Engineer: The target is a response regulator from Saccharibacillus, possibly just one domain of it: MKKTMWEILYREDDYYNLLAMRYAFEKKLPHLKLLESVTVEEGIEIARRQRPCLVLTDLKFAGMDGYQGLQELRRLPLTRDIPVWALSAYLPDKSMWLRERAGFDECFAKPIEMKVFLKQLGSFIGGLSALREDARAPRQSEKW

The starting design is a 72-residue minibinder: MKKDEKEKETLKDIIILFLQFLSNSKELIEEKIKSGSISEESIEEIIKQLKKQYKRLMDNIKYFSNDDDDDD

The two are predicted to dock like this:
């Protein structure tokens, strides 16, 4: 059975960041499902099972860190193509950060500016939805 | 909805966002200290980044208190 709801995996071990993100999804994006993990290892397991359309990850964890988590996702065929957006406590230059951190698709400084983040997430999801509709709606010369 | 219930919900939102801000500010300061160099320049950079974090806090409080731009 194909999923009809987009799922986002959020890897975060800070309780107040988790609460803020839950609230943002409940209030602004109730049509998206937020999956949460408090360790990178748990998040990899969830990504394999649920195959979310996007992984949001903090970089700092007590065990396996967010960069190691990215490397593990990229090793596995089921998860290697899932976009990964990083959340960093210190981000003075986004372009430089992304250039130096091959494999992350986007990054945001913490605490996230929710209006900007949710708008960018909405654009990302809109793009996925458009591709899904194109795959269902062939065109060209149907006659009759 | 009663005024008191709306005020309690608004206060809860502000408290969560403020605690988020404190948690991330602590992380920022710890990372700068861990990098090993404390100087007038690094203190100025920390203050600059804390001002940015505070601005994001205030923008978030405004955003969740205002639903004019809350389309997906």
């Amino acid at each position: 059975m194909k999923k009809t709801m987009w799922e986002i995996l959020y890897r975060e071990d800070d309780y107040y960041n988790l609460l803020a993100m839950r609230y943002a999804f409940e209030k602004k994006l109730p049509h998206l499902k937020l999956l949460e993990s408090v360790t990178v290892e748990e998040g990899i397991e969830i990504a394999r099972r649920q195959r979310p359309c996007l992984v949001l990850t903090d970089l700092k964890f007590a065990g396996m860190d967010g960069y190691q988590g990215l490397q593990e996702l990229r090793r596995l065929p089921l998860t290697r193509d899932i976009p990964v957006w990083a959340l960093s406590a210190y981000l003075p230059d986004k372009s430089m950060w992304l250039r130096e951190r091959a494999g992350f698709d986007e990054c945001f400084a913490k605490p996230i500016e929710m209006k900007v983040f949710l708008k960018q997430l909405g654009s990302f999801i809109g793009g996925l939805s458009a591709l899904r509709e194109d795959a269902r709606a062939p065109r060209q010369s149907e006659k009759w | 909805m009663k005024k008191d219930e709306k005020e309690k919900e608004t206060l809860k939102d502000i408290i969560i966002l403020f605690l988020q801000f404190l948690s991330n500010s602590k992380e920022l300061i710890e990372e700068k200290i861990k990098s090993g160099s404390i100087s007038e320049e690094s203190i100025e950079e920390i203050i600059k980044q804390l001002k940015k974090q505070y601005k994001r806090l205030m923008d978030n409080i405004k955003y969740f208190s205002n639903d004019d731009d809350d389309d997906d």

How does it sit?

Analyst: It binds through two helices in the model. The first lies along target Y16, N17, A20 and Y23. The second meets the target loop around P111, then reaches target K28 and M114. All structures and outcomes here come from computation, with nothing measured.

Engineer: Take I16V/E31L/R56L/Y63F. Binder I16 rests on target L19 and A20, E31 grazes target K60 and A89, R56 hydrogen-bonds to the target backbone at K110 and P111, and Y63 lies against target K28, M114, K115 and L118.

Analyst: The variant ranks worse. V16 and F63 keep their predecessors' contacts, but L56 cannot make arginine's hydrogen bonds, and binder N24 slips off target K110 and P111. A weaker hold on that loop may be the cost.

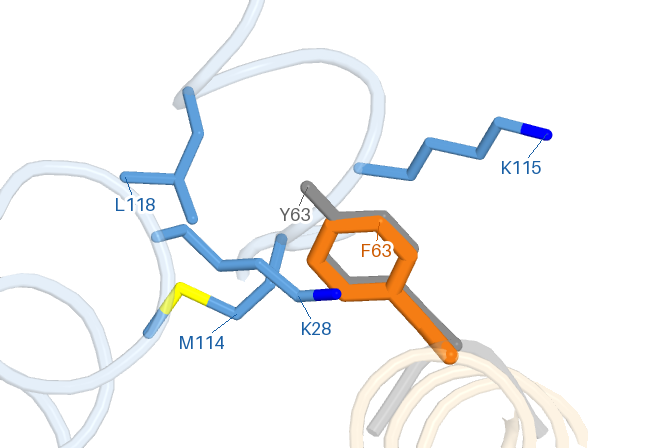
Y63F beside target K28, M114, K115 and L118, with the old side chain gray, the new one orange and the target blue. Here and below, any dashes link polar atoms that lie close in one sampled model; the text goes by what most predictions agree on, which may be fewer bonds.

Engineer: What about L17F? Binder L17 has no stable contact with the target.

Analyst: This is predicted to boost binding, and it becomes the working design. F17 reaches target A20, Y23 and M114. The larger ring probably covers a hydrophobic patch that leucine cannot quite reach.

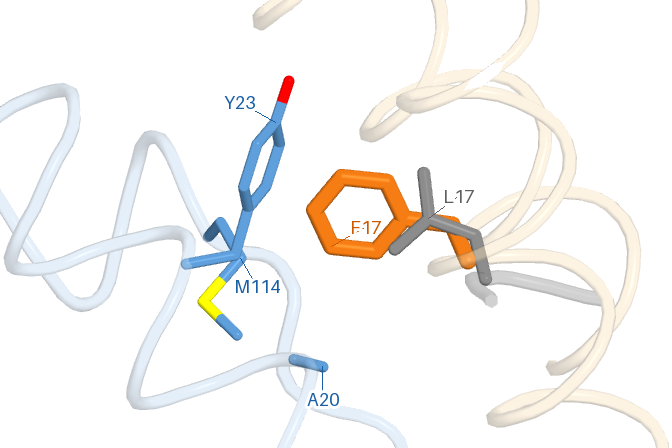
L17F with target A20, Y23 and M114.

Engineer: And K12M/Q20V/E27Q/D68W? Binder K12 leans on target Y23, Q20 hydrogen-bonds to target N17, E27 sits near the like-charged target D58, and D68 is free.

Analyst: That is inferior by the score. Q27 gains a hydrogen bond to target D14, but V20 cannot bond to N17, and binder F17 loses target A20 and Y23. Those losses plausibly outweigh the gain.

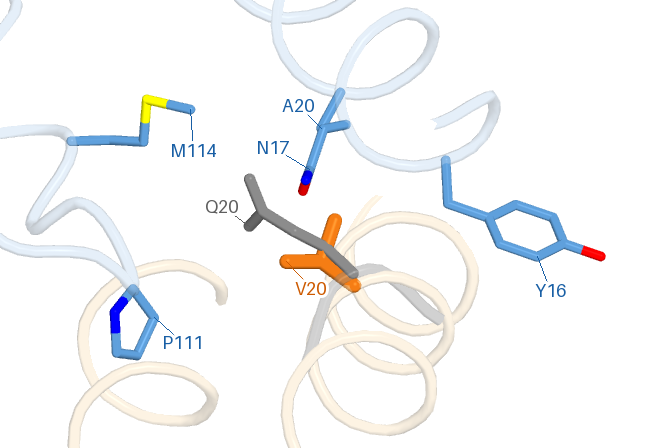
Q20V near target Y16, N17, A20 and P111.

Engineer: Consider D13I/E31R/Y63D/D71S. Binder D13 hydrogen-bonds to target Y23, E31 pairs with target K60, Y63 covers target K28, M114 and K115, and D71 brushes K115.

Analyst: The set is predicted to be tolerated, with no real change, so the working design stays. I13 lies against target Y23 and R31 against target Y90, while D63 retains only K115. Gains and losses may cancel.

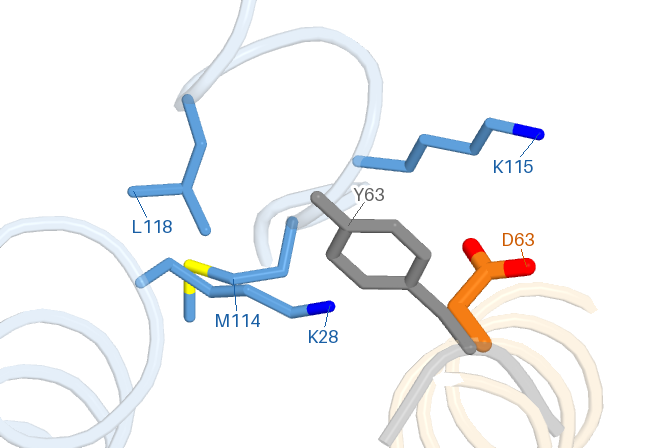
Y63D near target K28, M114, K115 and L118.

Engineer: How about E9K/S23M/N24G/D71Q? Binder E9 forms a salt bridge with target K27, S23 and N24 hydrogen-bond to target D14 and N17 respectively, and D71 skims target K115.

Analyst: It is predicted to diminish binding sharply. K9 puts a positive charge beside K27, M23 loses the bond to D14, and G24 has no side chain to offer. Any of these lost polar pairings could contribute.

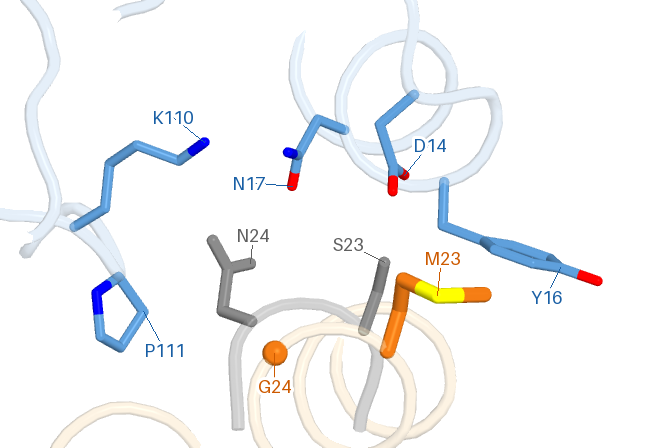
S23M/N24G with target D14, Y16, N17, K110 and P111.

Engineer: Then D13I/Q20N/E30K/E31R? Binder D13 and Q20 hydrogen-bond to target Y23 and N17 respectively, E30 is free, and E31 pairs with target K60.

Analyst: This ranks better, and all four replacements join F17 in the working design. N20 keeps the bond to N17 with a shorter side chain, I13 contacts Y23, R31 contacts target Y90, and K30 stays free. Binder E9 also gains a hydrogen bond to Y23. Tighter enclosure of that tyrosine may help, but no single replacement can be credited.

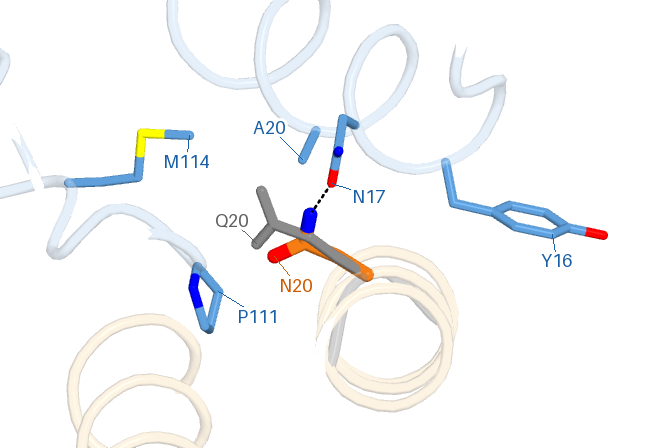
Q20N near target Y16, N17, A20 and P111.

Engineer: What does E45D do? Binder E45 makes no lasting contact in the working design.

Analyst: It ranks about the same and is not kept. D45 also stays clear of the target and preserves the charge, so there is probably little to gain or lose.

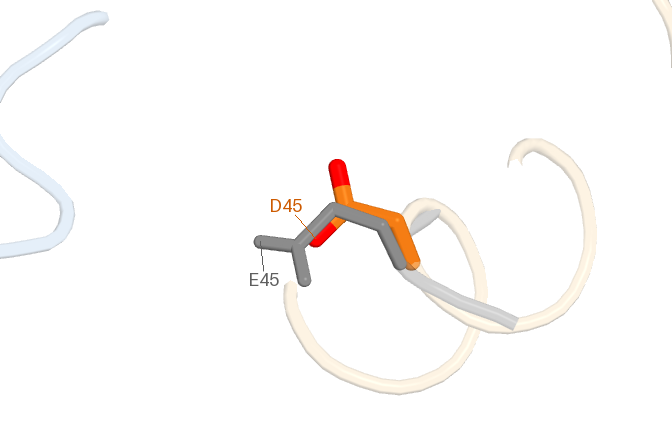
E45D, with no target residue close enough to draw.

Engineer: And E9L/L19I/Q53I/Y63D? Binder E9 engages target Y23 and K27, L19 touches target Y16, Q53 touches target P111, and Y63 covers target K28, M114 and K115.

Analyst: The combination is predicted to be severely damaging. No reliable binding mode emerges, so its contacts cannot be read. Leucine cannot supply the polar bonds of E9, which is one possible cause.

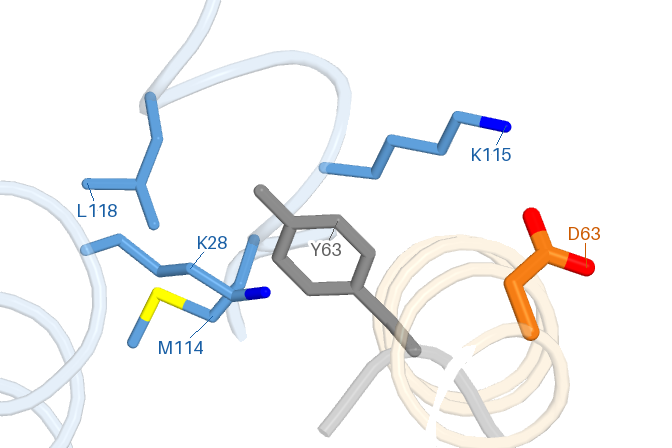
Y63D laid onto the earlier design's pose, near target K28, M114, K115 and L118.

Engineer: What of S23Y/N24D/Y63I/D67Q? Binder S23 and N24 hydrogen-bond to target D14 and N17 respectively, Y63 rests on target K28, M114 and K115, and D67 pairs with K28.

Analyst: It ranks far worse. D24 keeps asparagine's contacts, but the new binder tyrosine touches D14 without a hydrogen bond. I63 loses K28, and Q67 only grazes it. The bulky ring may suit serine's place poorly, though the blame cannot be separated.

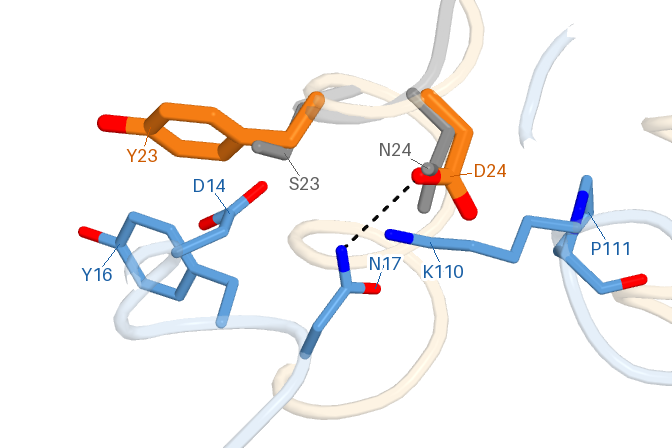
N24D/S23Y with target D14, Y16, N17, K110 and P111.

Engineer: Take I16L/F17L/K34E/Q53N. Binder I16 touches target L19, A20 and Y23, F17 touches target A20, Y23 and M114, K34 is free, and Q53 meets target P111.

Analyst: This is expected to hurt. N53 still meets P111, but L16 loses Y23 and L17 loses steady contact altogether. That fits the earlier benefit of phenylalanine.

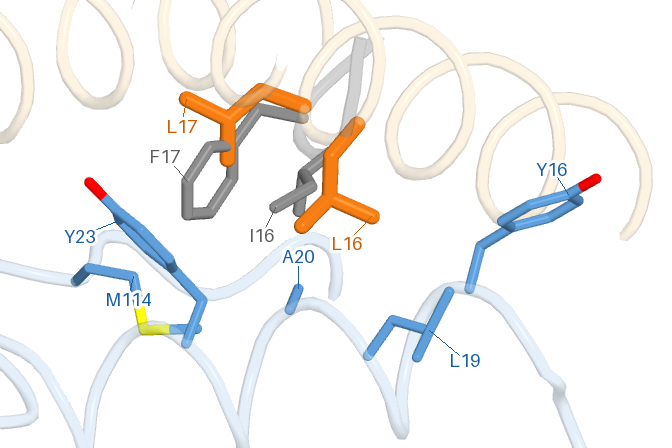
I16L/F17L with target Y16, L19, A20, Y23 and M114.

Engineer: And Q53E alone? Binder Q53 rests against target P111.

Analyst: It is inferior by the score. E53 still touches P111, while binder N24 loses target K110. The contacts explain little, but a negative charge may sit poorly beside the proline and its neighboring backbone carbonyls.

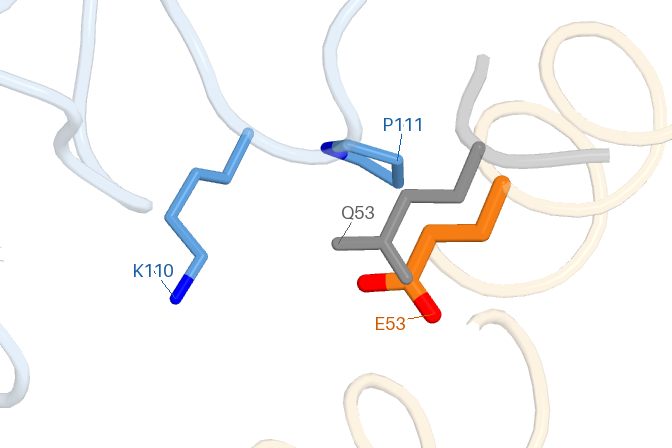
Q53E beside target K110 and P111.

Engineer: What about D67Y? Binder D67, in the tail, forms a salt bridge with target K28.

Analyst: The replacement is predicted to be tolerated, without a gain, and the working design stands. Y67 finds no stable partner, which suggests that this peripheral salt bridge contributes little.

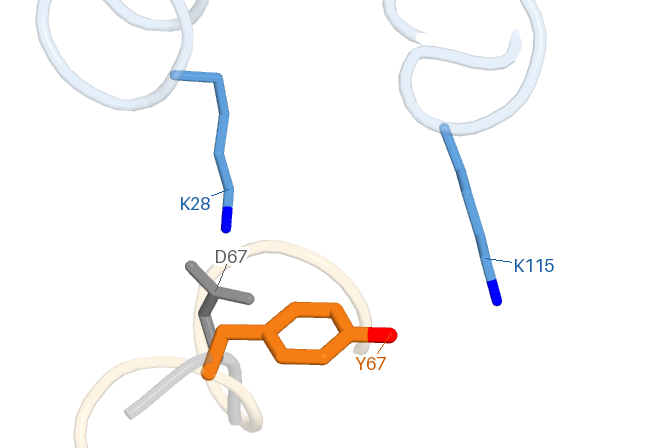
D67Y near target K28 and K115.

Engineer: Consider E9A/K12V/N20K/D67N. Binder E9 and K12 contact target Y23, E9 also pairs with target K27, N20 hydrogen-bonds to target N17, and D67 pairs with target K28.

Analyst: It is predicted to diminish binding greatly, and the model settles on no dependable pose. Alanine cannot make the bonds of E9, and a long, charged lysine may not fit beside N17. Both explanations are tentative.

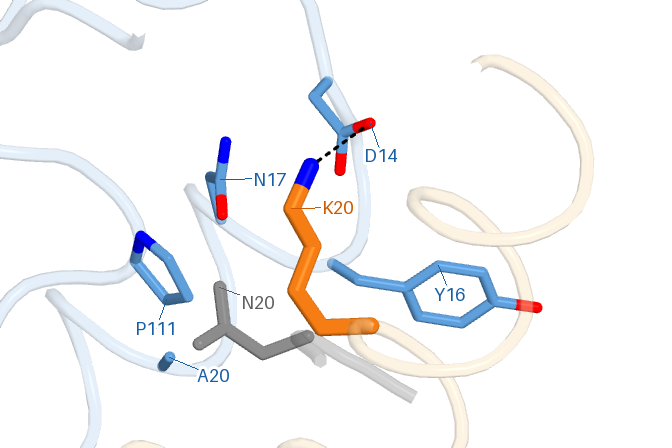
N20K near target D14, Y16, N17, A20 and P111.

Engineer: How does N20S/S25A/Q49K/Y63D fare? Binder N20 bonds to target N17 and touches target A20, S25 and Q49 are free, and Y63 covers target K28, M114 and K115.

Analyst: It ranks worse. S20 keeps the hydrogen bond but loses A20, and D63 holds only K115. The smaller side chains probably cover too little surface, although Y63D was tolerated in another combination.

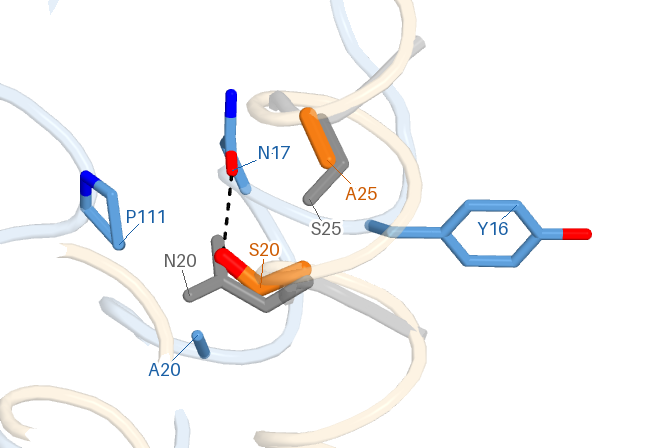
N20S/S25A with target Y16, N17, A20 and P111.

Engineer: And E9K/F17M/Y63K/D67E? Binder E9 and D67 pair with target K27 and K28 respectively, F17 touches target A20, Y23 and M114, and Y63 lies against target K28, M114 and K115.

Analyst: This is expected to hurt badly, and no trustworthy pose is found. The new lysines would face a lysine-rich surface, so repulsion is plausible, on top of losing the F17 ring.

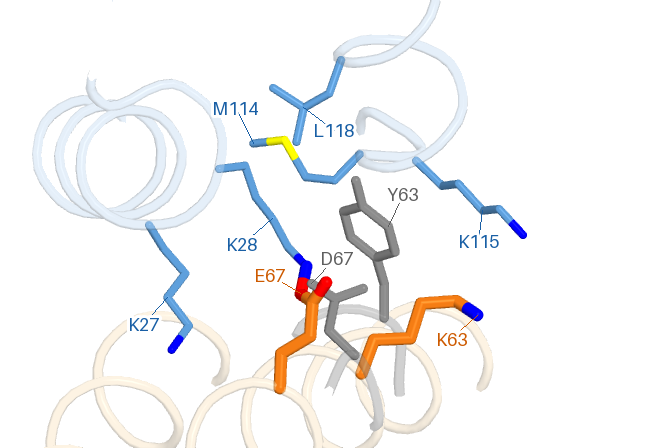
Y63K/D67E near target K27, K28, M114, K115 and L118.

Engineer: What does F64I do? Binder F64 sits among target Y23, A24, K27, K28 and M114.

Analyst: On its own, it is predicted to be highly damaging. I64 retains only A24 and K27. Binder F17 also loses Y23, and binder N24 loses its bond to target N17. The ring appears to fill a hollow and steady the wider interface in a way that isoleucine cannot.

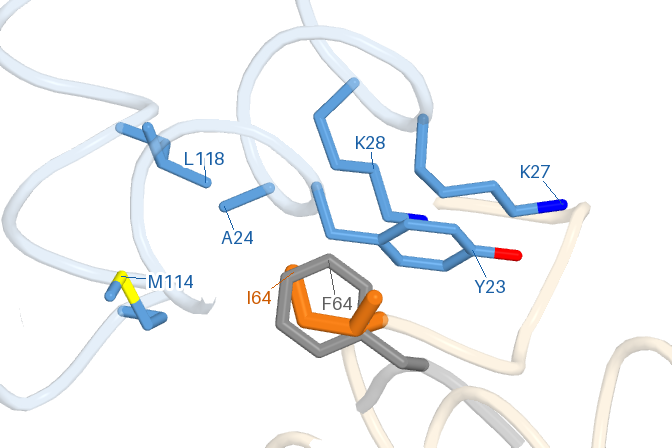
F64I with target Y23, A24, K27, K28 and M114.

Engineer: Take E9D/F17R/N24Q/K34Y. Binder E9 engages target Y23 and K27, F17 covers target A20, Y23 and M114, N24 bonds to target N17, and K34 is free.

Analyst: It is far inferior by the score, with no credible pose to inspect. Arginine would bring charge into a hydrophobic patch, and the altered lengths of D9 and Q24 could misalign their polar groups.

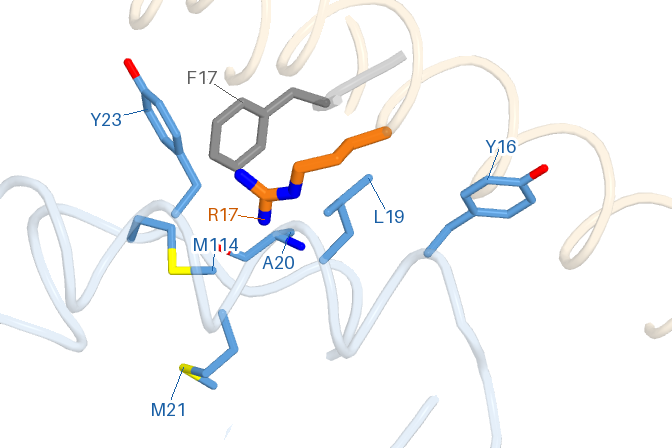
F17R laid onto the earlier design's pose, near target L19, A20, Y23 and M114.

Engineer: And E7I? Binder E7 has no steady partner on the target.

Analyst: It ranks about level and is not adopted. I7 finds no partner either, so this position probably matters little to the interface.

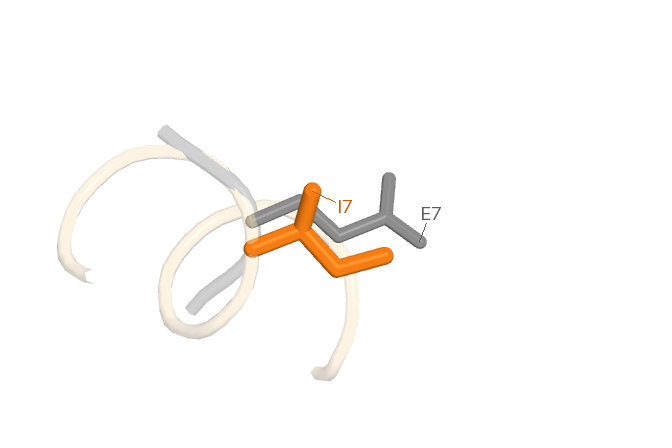
E7I, with no target residue near enough to show.

Engineer: What about F17W/L19A/Q53I/Y63M? Binder F17 touches target A20, Y23 and M114, L19 meets target Y16, Q53 meets target P111, and Y63 covers target K28, M114 and K115.

Analyst: The variant ranks worse. A19, I53 and M63 keep those partners, and M63 adds target L118, but W17 loses Y23. Tryptophan may fit the patch less well, though it is not tested alone.

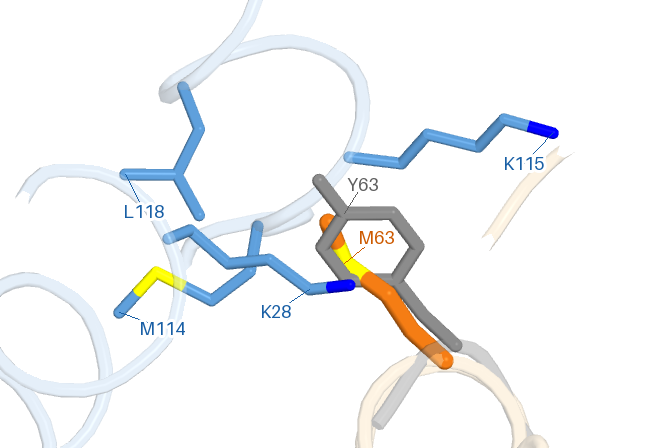
Y63M with target K28, M114, K115 and L118.

Engineer: Which design is best overall?

Analyst: The one carrying D13I/L17F/Q20N/E30K/E31R, which ranks far better than the start and has a confidently predicted interface: MKKDEKEKETLKIIIIFFLNFLSNSKELIKRKIKSGSISEESIEEIIKQLKKQYKRLMDNIKYFSNDDDDDD

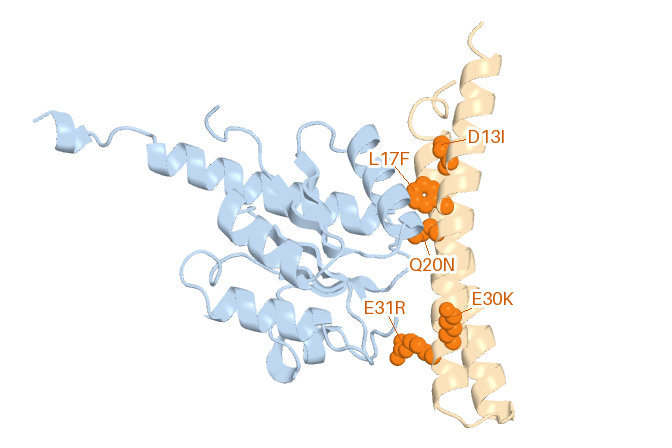
The final complex, with the target pale blue, the binder pale orange and side chains that differ from the start as orange spheres.

Engineer: So what does this target want from a binder?

Analyst: The predictions most clearly favor phenylalanine at binder positions 17 and 64, against the patch around target Y23 and M114, with I13 and I16 alongside. They also favor compact polar side chains at binder 20, 23 and 24, bonding to target N17 and D14, and glutamate at 9 for target Y23 and K27, though that evidence comes from combined replacements. On the second helix, the favored design holds the target's P111 loop with a neutral Q53 and backbone bonds from R56 and N60, while Y63 covers target K28 and M114.

Binder positions 7, 45 and 67 look permissive. The predictions argue against giving up either phenylalanine, putting an acid at 53 and, less certainly, facing the target's lysines with more positive charge.